Designing a Minibinder for DsbA Oxidoreductase

The DsbA oxidoreductase of Aminomonas paucivorans poses a problem of mixed chemistry. The site, built largely from loops, places nonpolar side chains and exposed backbone between a cluster of arginines and several acidic residues. A binder must cover this surface while compensating the polar groups it shields from water.

The target sequence is: MYFDFCCPYCYLAQGYLTRMREGTPLEVEWVPWEIAPETPPGGTRRPWRGLDRLRGMGEPVDRPFADLAFTPHTREALQAVEHAKPSGRADALVERLFRGFFAEGRDLGDRKTLLRLAEEAGMERVGLGEALDRGTHLPTLVANDRRAEEELHLEVVPSFLRGGRLLLAGSTTLTFPEFREAFPRLLP

The starting binder, a helical protein of 86 residues, is: NPERYPFRVKQYDEVLETAQELLDSGKMSEEDRAALIEIRDEATSLFNDIVNSTSDEELRRAKIAFAYLLQSQLYNFLMELKEKYS

This is the structural model for those sequences.
Amino acid sequence: MYFDFCCPYCYLAQGYLTRMREGTPLEVEWVPWEIAPETPPGGTRRPWRGLDRLRGMGEPVDRPFADLAFTPHTREALQAVEHAKPSGRADALVERLFRGFFAEGRDLGDRKTLLRLAEEAGMERVGLGEALDRGTHLPTLVANDRRAEEELHLEVVPSFLRGGRLLLAGSTTLTFPEFREAFPRLLP
Amino acid sequence: NPERYPFRVKQYDEVLETAQELLDSGKMSEEDRAALIEIRDEATSLFNDIVNSTSDEELRRAKIAFAYLLQSQLYNFLMELKEKYS
Repeated sequence: MYFDFCCPYCYLAQGYLTRMREGTPLEVEWVPWEIAPETPPGGTRRPWRGLDRLRGMGEPVDRPFADLAFTPHTREALQAVEHAKPSGRADALVERLFRGFFAEGRDLGDRKTLLRLAEEAGMERVGLGEALDRGTHLPTLVANDRRAEEELHLEVVPSFLRGGRLLLAGSTTLTFPEFREAFPRLLP
Repeated sequence: NPERYPFRVKQYDEVLETAQELLDSGKMSEEDRAALIEIRDEATSLFNDIVNSTSDEELRRAKIAFAYLLQSQLYNFLMELKEKYS
């Protein structure tokens, strides 16, 4: 699944997957794709609009939306996902960071906040902080962005692929009923 | 040049038309009106970045930024306003 933490439909899709994957063999690889790289390091300070529609979509899967006053710079949060993969913490981290921003209004672009949320997801704080300082995962993020845009020609997040083939674009399955109907396309 | 515009140019024109109809209606609160103008103007600025791009990289990034604002906020807000004031 190609995603970014500033995308509300990625947050909803994470909730839909949590509900539907239970009791199935489905494994999800979270592939960071920075869709708003122009966002300054302090984020974009404009209140969100359209939250009532999003709240309606999140209710069936317990994915609430706070009154969002900004859009975070997500680059370090996306690096944290790559850092979590070797230890098997990516699923827990992705959920915790999505809830941290969308449900709690926390700034994923703030290093101290990001490290605390990652620790709550079971990650080791010091090792993550060192990887972020060094930019250890930046080459992987650049490669992910390039592959999404130039090789796969993806137009939207979330995008669900297997073996380089697009199975489902989340923009066509915005509600839980729509996602449930389409979910068999994701199964092996 | 159609090749320089996103495949959503027609969809964007429909969104702008709907936004203008709401703005012209005189039914909206001052707060909702100001908020719609702000996000519409941001979407228009991003669309102009598409039109004015000078490289494939600039065009690609402008398309993604425009699609993100349109899908994540402007469309949803517009649908809420239509329901509230129509």

All structures and binding changes here are computed, not measured. Each design is compared with the baseline, the best binder so far, and its replacements are discarded unless it becomes the new baseline.

The first design changes binder Glu38 to Tyr and Tyr68 to Val. Glu38 rests against target Arg46, while Tyr68 contacts target Cys6, Ile35 and Ala36 and hydrogen-bonds to the Cys6 backbone. If both replacements are introduced, binding is predicted to weaken sharply. Tyr38 still meets Arg46, but Val68 reaches only Ile35, so the shorter side chain at 68 is the likelier cause.

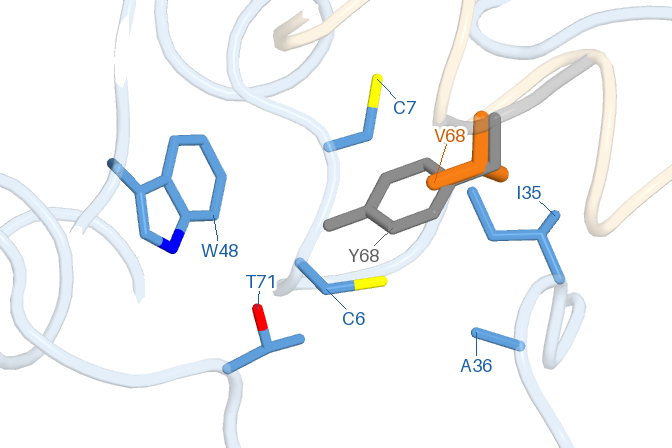
Tyr68 to Val near target Cys6, Ile35 and Ala36, with the old side chain gray, the new one orange and target residues blue. Throughout, dashed lines are the polar contacts of just the one model drawn; a bond that most other predictions lack is treated as absent in the text.

Design 2 changes binder Gln73 to Ala. The glutamine hydrogen-bonds to target Arg46 and lies against Trp48. The mutant is classed as reducing predicted affinity. Alanine only grazes target Arg49, and the binder shifts. New contacts elsewhere apparently fail to make up for the lost amide.

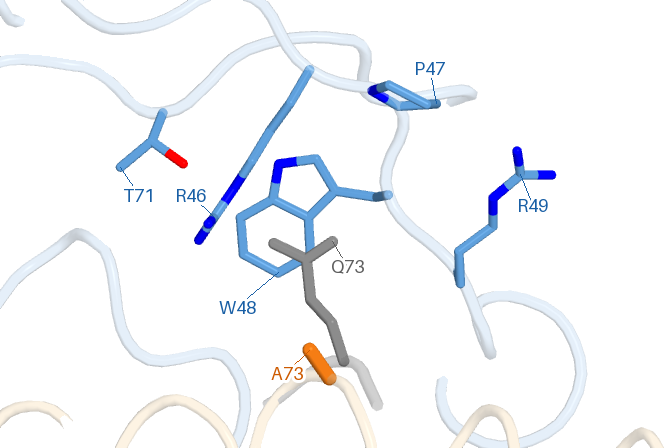
Gln73 to Ala beside target Arg46, Trp48 and Arg49.

Design 3 changes binder Tyr75 to Val and Met79 to Glu. Tyr75 brushes target Arg53, and Met79 lies against it. Engineered into the baseline, the pair preserves predicted binding. Val75 has no lasting contact and Glu79 hardly reaches Arg53, suggesting that neither original contact contributes much.

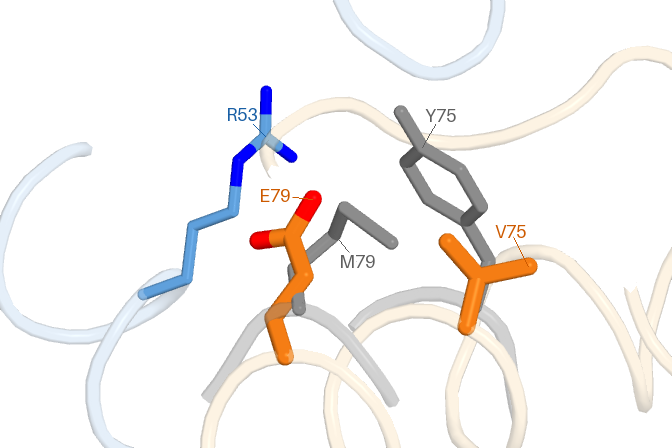
Met79 to Glu and Tyr75 to Val beside target Arg53.

Design 4 changes binder Arg60 to Lys and Gln73 to Arg. Arg60 forms a salt bridge with target Glu149, and Gln73 bonds to target Arg46. Should both replacements be made, recognition is expected to deteriorate. Lys60 touches target Glu149 and Glu150 without a salt bridge, Arg73 brings positive charge close to Arg46, and the binder moves. Either the lost attraction or the added repulsion could be responsible.

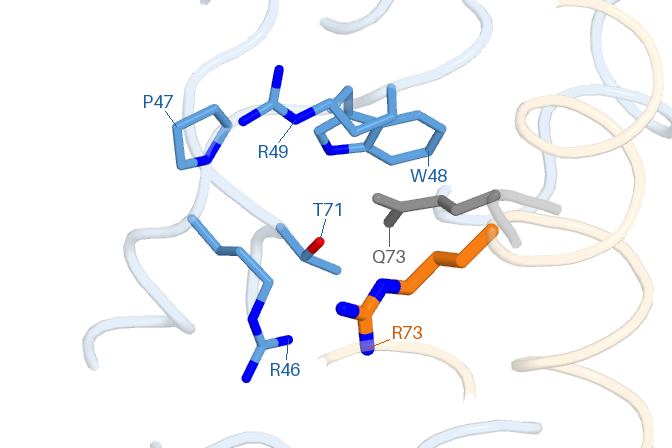
Gln73 to Arg near target Arg46 and Trp48.

Design 5 changes binder Ser72 to Ala and Glu80 to Tyr. Ser72 touches target Pro8. Glu80, although close to the like charge of target Asp52, hydrogen-bonds to the backbone of Leu51, Asp52 and Arg53. The variant's predicted binding falls far below the baseline. No reliable bound arrangement emerges, so there are no new contacts to explain the loss.

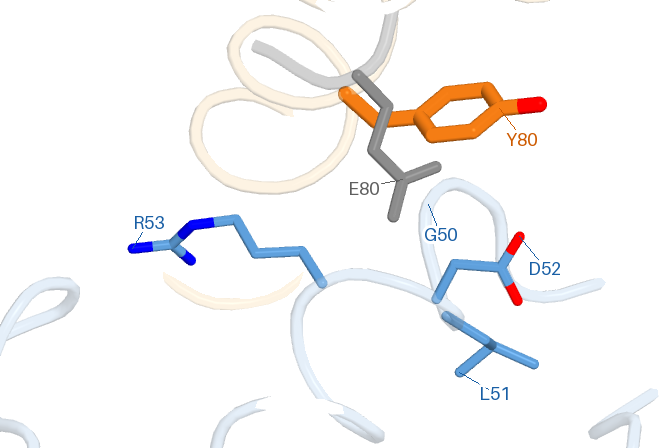
Glu80 to Tyr beside target Gly50 through Arg53.

Design 6 changes binder Ala35 to Met and Glu80 to Asp. Ala35 touches target Arg49, and Glu80 holds the backbone just described. If these replacements are introduced, modelled binding weakens. Met35 still touches Arg49, while Asp80 keeps only the backbone bond to target Arg53 and remains near Asp52. One methylene shorter, aspartate probably keeps the repulsion while losing some of the reach.

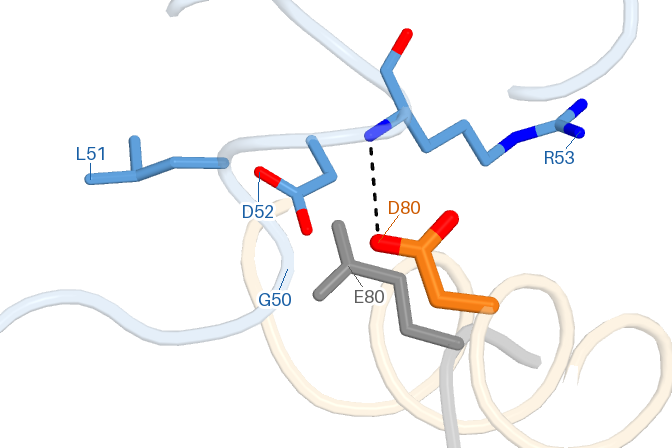
Glu80 to Asp near target Leu51, Asp52 and Arg53.

Design 7 makes a single replacement at that backbone-binding position, binder Glu80 to Trp. It is classed as affinity-reducing in the prediction. Tryptophan contacts target Gly50 and hydrogen-bonds to Asp52, but the backbone bonds disappear. These seem to be worth more than relief from charge repulsion, as fits a carboxylate accepting bonds from backbone NH groups at the start of a helix.

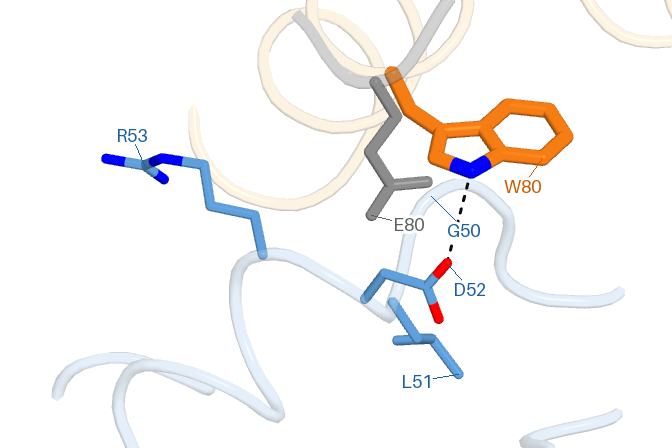
Glu80 to Trp beside target Gly50 through Arg53.

Design 8 changes binder Arg61 to Lys and Tyr75 to Lys. Arg61 bonds to the target's Glu34 backbone, touches Pro37 and pairs with Glu149, while Tyr75 grazes target Arg53. Engineered into the baseline, the pair greatly loosens predicted binding. Neither lysine holds a steady contact. Since position 75 tolerated valine, suspicion falls on losing arginine's branched, multiply bonding tip, although added charge at 75 may contribute.

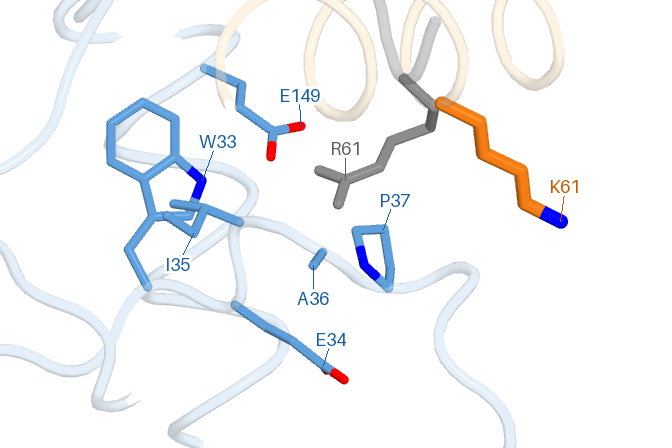
Arg61 to Lys near target Glu34, Pro37 and Glu149.

Design 9 changes binder Leu69 to Ile and Gln73 to Glu. Leu69 skims target Arg46, to which Gln73 bonds. Should both be made, recognition is predicted to deteriorate severely. Ile69 changes little, and Glu73 gains a salt bridge with Arg46 but loses target Trp48. The contacts do not explain so large a decline, and a new salt bridge is evidently no guarantee.

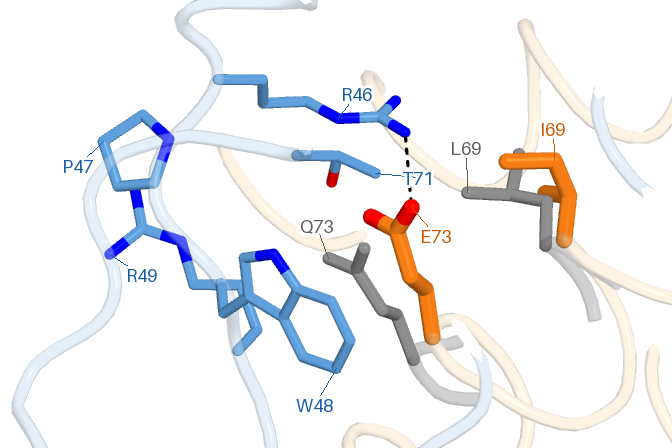
Gln73 to Glu and Leu69 to Ile near target Arg46 and Trp48.

Design 10 changes binder Tyr68 to Leu and Phe77 to Gln. Tyr68 spans target Cys6, Ile35 and Ala36, and Phe77 lies on target Arg49. This variant's computed binding badly underperforms the baseline. Gln77 retains Arg49, but Leu68 loses Cys6 and the binder shifts. As with valine, an aliphatic group seems unable to replace tyrosine's reach and hydroxyl.

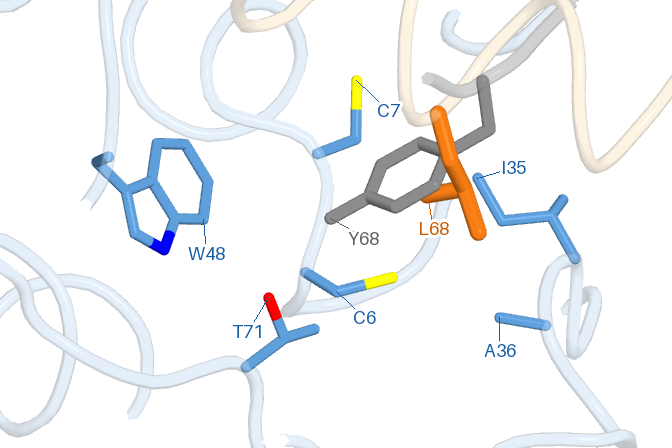
Tyr68 to Leu near target Cys6, Ile35 and Ala36.

Design 11 changes binder Ala35 to Asp and Ile64 to His. Ala35 touches target Arg49, and Ile64 touches target Ile35 and Glu149. If both are introduced, binding is predicted to improve, and this design becomes the baseline. Asp35 forms a salt bridge with Arg49. His64 fits against target Trp33, Ile35 and Pro37 while hydrogen-bonding to the Ile35 backbone and Glu149, a combination suited to a flat, polar ring. Either replacement may supply the gain.

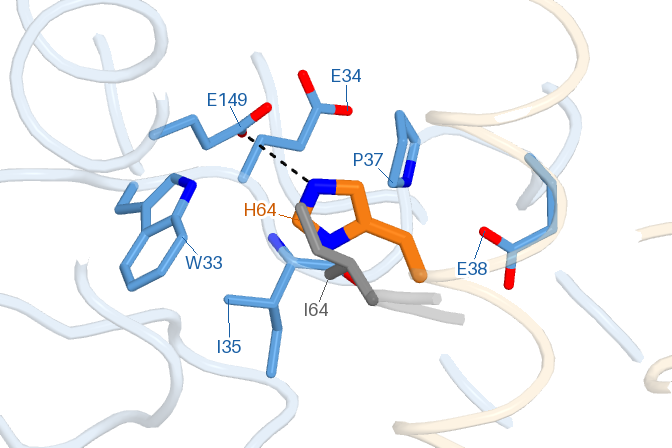
Ile64 to His among target Trp33, Ile35, Pro37 and Glu149.

Design 12 changes binder Phe7 to Glu and Phe77 to Trp. Phe7 rests on target Glu155 and Val156, and Phe77 on target Arg49. The predicted classification is strongly affinity-reducing. Trp77 keeps Arg49, whereas Glu7 gives up the packing and sets a negative charge beside Glu155, the more plausible source of the loss.

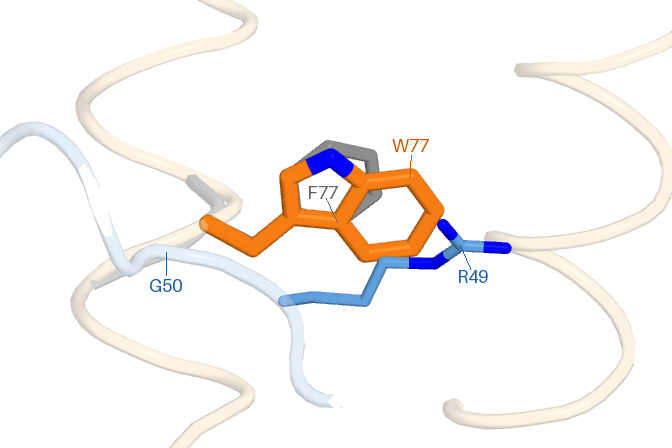
Phe77 to Trp beside target Arg49 and Gly50.

Design 13 changes binder Arg4 to Asn and Ala65 to His. Arg4 has no stable target contact, and Ala65 touches target Glu38. Engineered into the baseline, the pair loosens modelled binding. Asn4 remains unengaged. His65 contacts target Ala36 and bonds to Glu38, but binder His64 loses Pro37 and its Ile35 backbone bond. The added ring may disturb its neighbor.

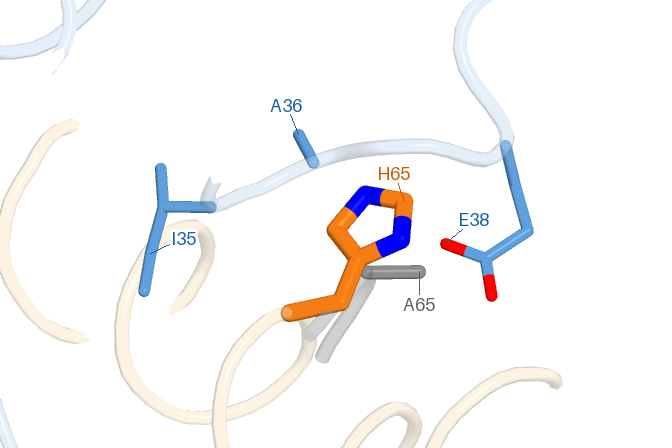
Ala65 to His near target Ile35, Ala36 and Glu38.

Design 14 changes binder Arg60 to Tyr and Phe77 to Glu. Arg60 now pairs with target Asp145 and Glu149, and Phe77 touches target Arg49. Should both be made, recognition is expected to continue essentially unaltered. Tyr60 lies on Glu149 and Glu77 on Arg49, while binder Asp35 loses its salt bridge. The bridges at 60 appear dispensable here, unless the two replacements offset each other.

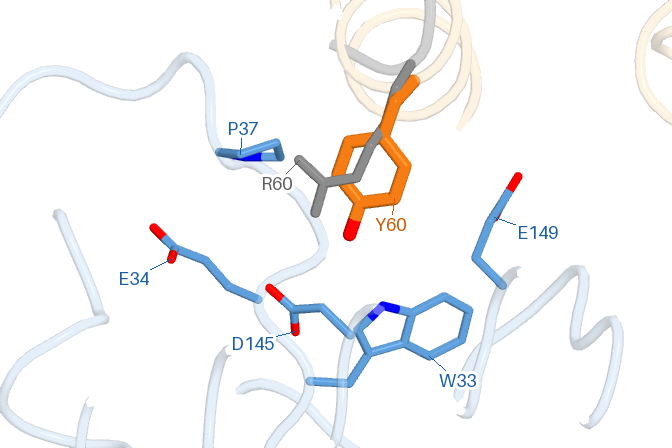
Arg60 to Tyr near target Asp145 and Glu149.

Design 15 changes binder Tyr5 to Phe and Arg60 to Phe. Tyr5 grazes target Glu155, and Arg60 pairs with the same two acids. The variant's predicted binding underperforms the baseline. Phe5 brushes target Glu149, and Phe60 contacts Pro37 and Glu149. A wholly nonpolar ring may suit this acidic patch less well than tyrosine, though the effect of Phe5 cannot be separated.

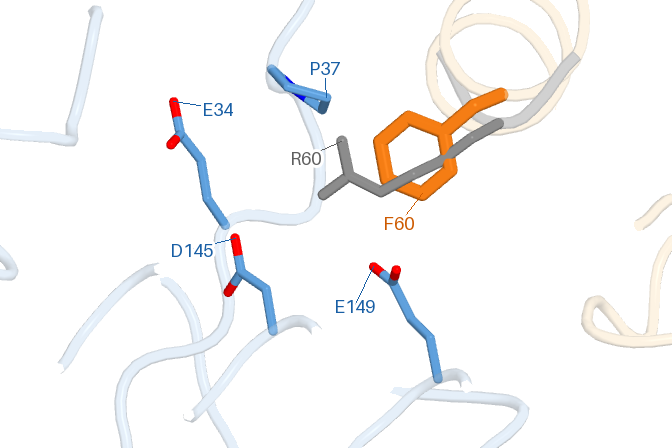
Arg60 to Phe near target Pro37, Asp145 and Glu149.

Design 16 changes binder Asn76 to His. The asparagine hydrogen-bonds to target Tyr9 and Arg53 and touches Gly50, Arg53 and Leu54. If histidine is introduced, computed binding improves, and the design becomes the baseline. His76 keeps that packing and the Tyr9 bond, trades the Arg53 bond for one to the target's Arg49 backbone, and also bonds to Tyr9 through its own backbone. The ring probably links the two sides of this site more effectively.

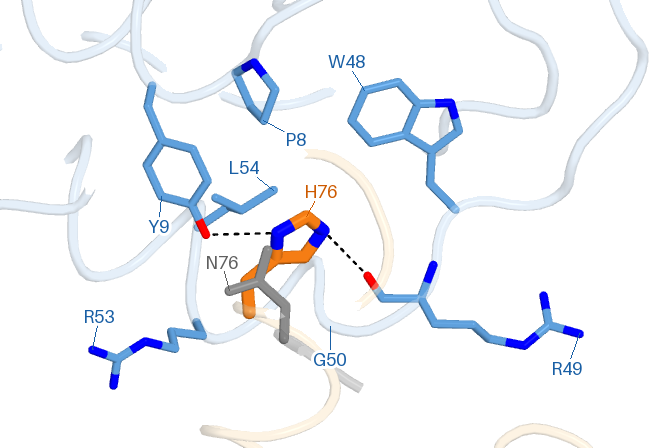
Asn76 to His among target Tyr9, Arg49, Gly50, Arg53 and Leu54.

Design 17 changes binder Val15 to Leu and Phe77 to Trp. Val15 has no regular target contact, and Phe77 covers target Arg49 and Gly50. The predicted classification is affinity-neutral. Leu15 stays unengaged and Trp77 covers the same residues, so the larger ring seems to add little here.

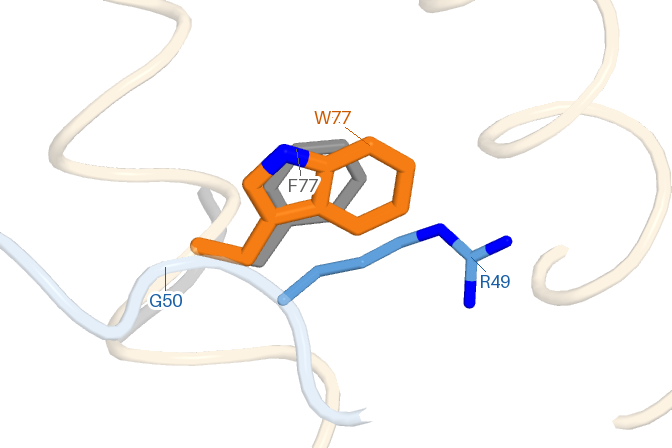
Phe77 to Trp near target Arg49 and Gly50.

Design 18 changes binder Ala67 to Gly and Phe77 to Trp. Ala67 makes no sustained target contact, while Phe77 covers target Arg49 and Gly50. Engineered into the baseline, the pair tightens predicted binding and is kept. Gly67 gains no contact and Trp77 keeps the same partners, so the local contacts do not explain the gain. Elsewhere, binder Arg8 bonds to the target's Glu155 backbone and binder Arg61 pairs with target Glu38. Removing a methyl group may let the helices settle differently, but glycine is never tested alone.

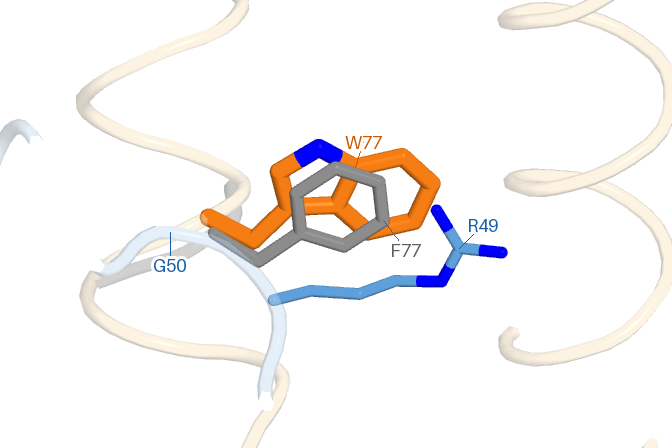
Phe77 to Trp with target Arg49 and Gly50.

Design 18 is the best overall, carrying Asp35, His64, Gly67, His76 and Trp77. Its modelled interface is confident, and its predicted binding is far better than at the start.

Its sequence is: NPERYPFRVKQYDEVLETAQELLDSGKMSEEDRADLIEIRDEATSLFNDIVNSTSDEELRRAKHAFGYLLQSQLYHWLMELKEKYS

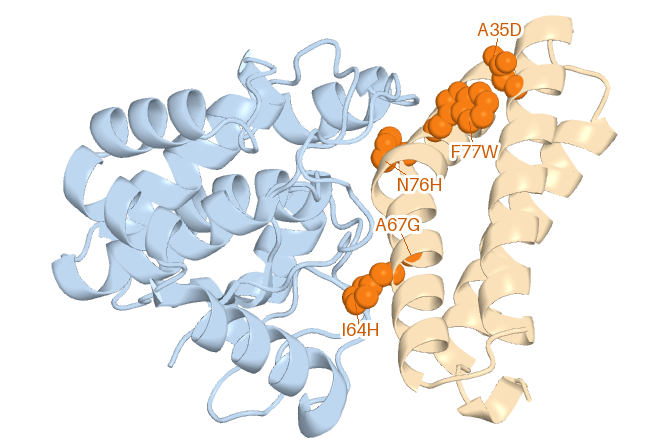
The final complex, with the target pale blue, the binder pale orange and side chains that differ from the start as orange spheres.

For this target, the predictions favor side chains that both pack and hydrogen-bond, especially to exposed backbone. The binder's third helix carries most of the interface, with His64 at target Ile35 and Glu149, Tyr68 reaching target Cys6, and His76 between target Tyr9 and Arg49. It also needs the neutral amide of Gln73 near target Arg46 and the full-length carboxylate of Glu80 at the backbone of target Asp52 and Arg53. Single replacements support the choices at 73, 76 and 80, while the others are inferred from pairs.

Around this core, the favored binder sets Asp35 against target Arg49, Arg61 near the target's acids and Phe7 on target Glu155 and Val156. Binder positions 75, 77 and 79 appear more tolerant, and 60 can accept tyrosine alongside Glu77. The predictions argue against aliphatic residues at 68, shortening or charging 73, aspartate or aromatic rings at 80, lysine at 61, an acid at 7 and a bulky neighbor for His64 at 65.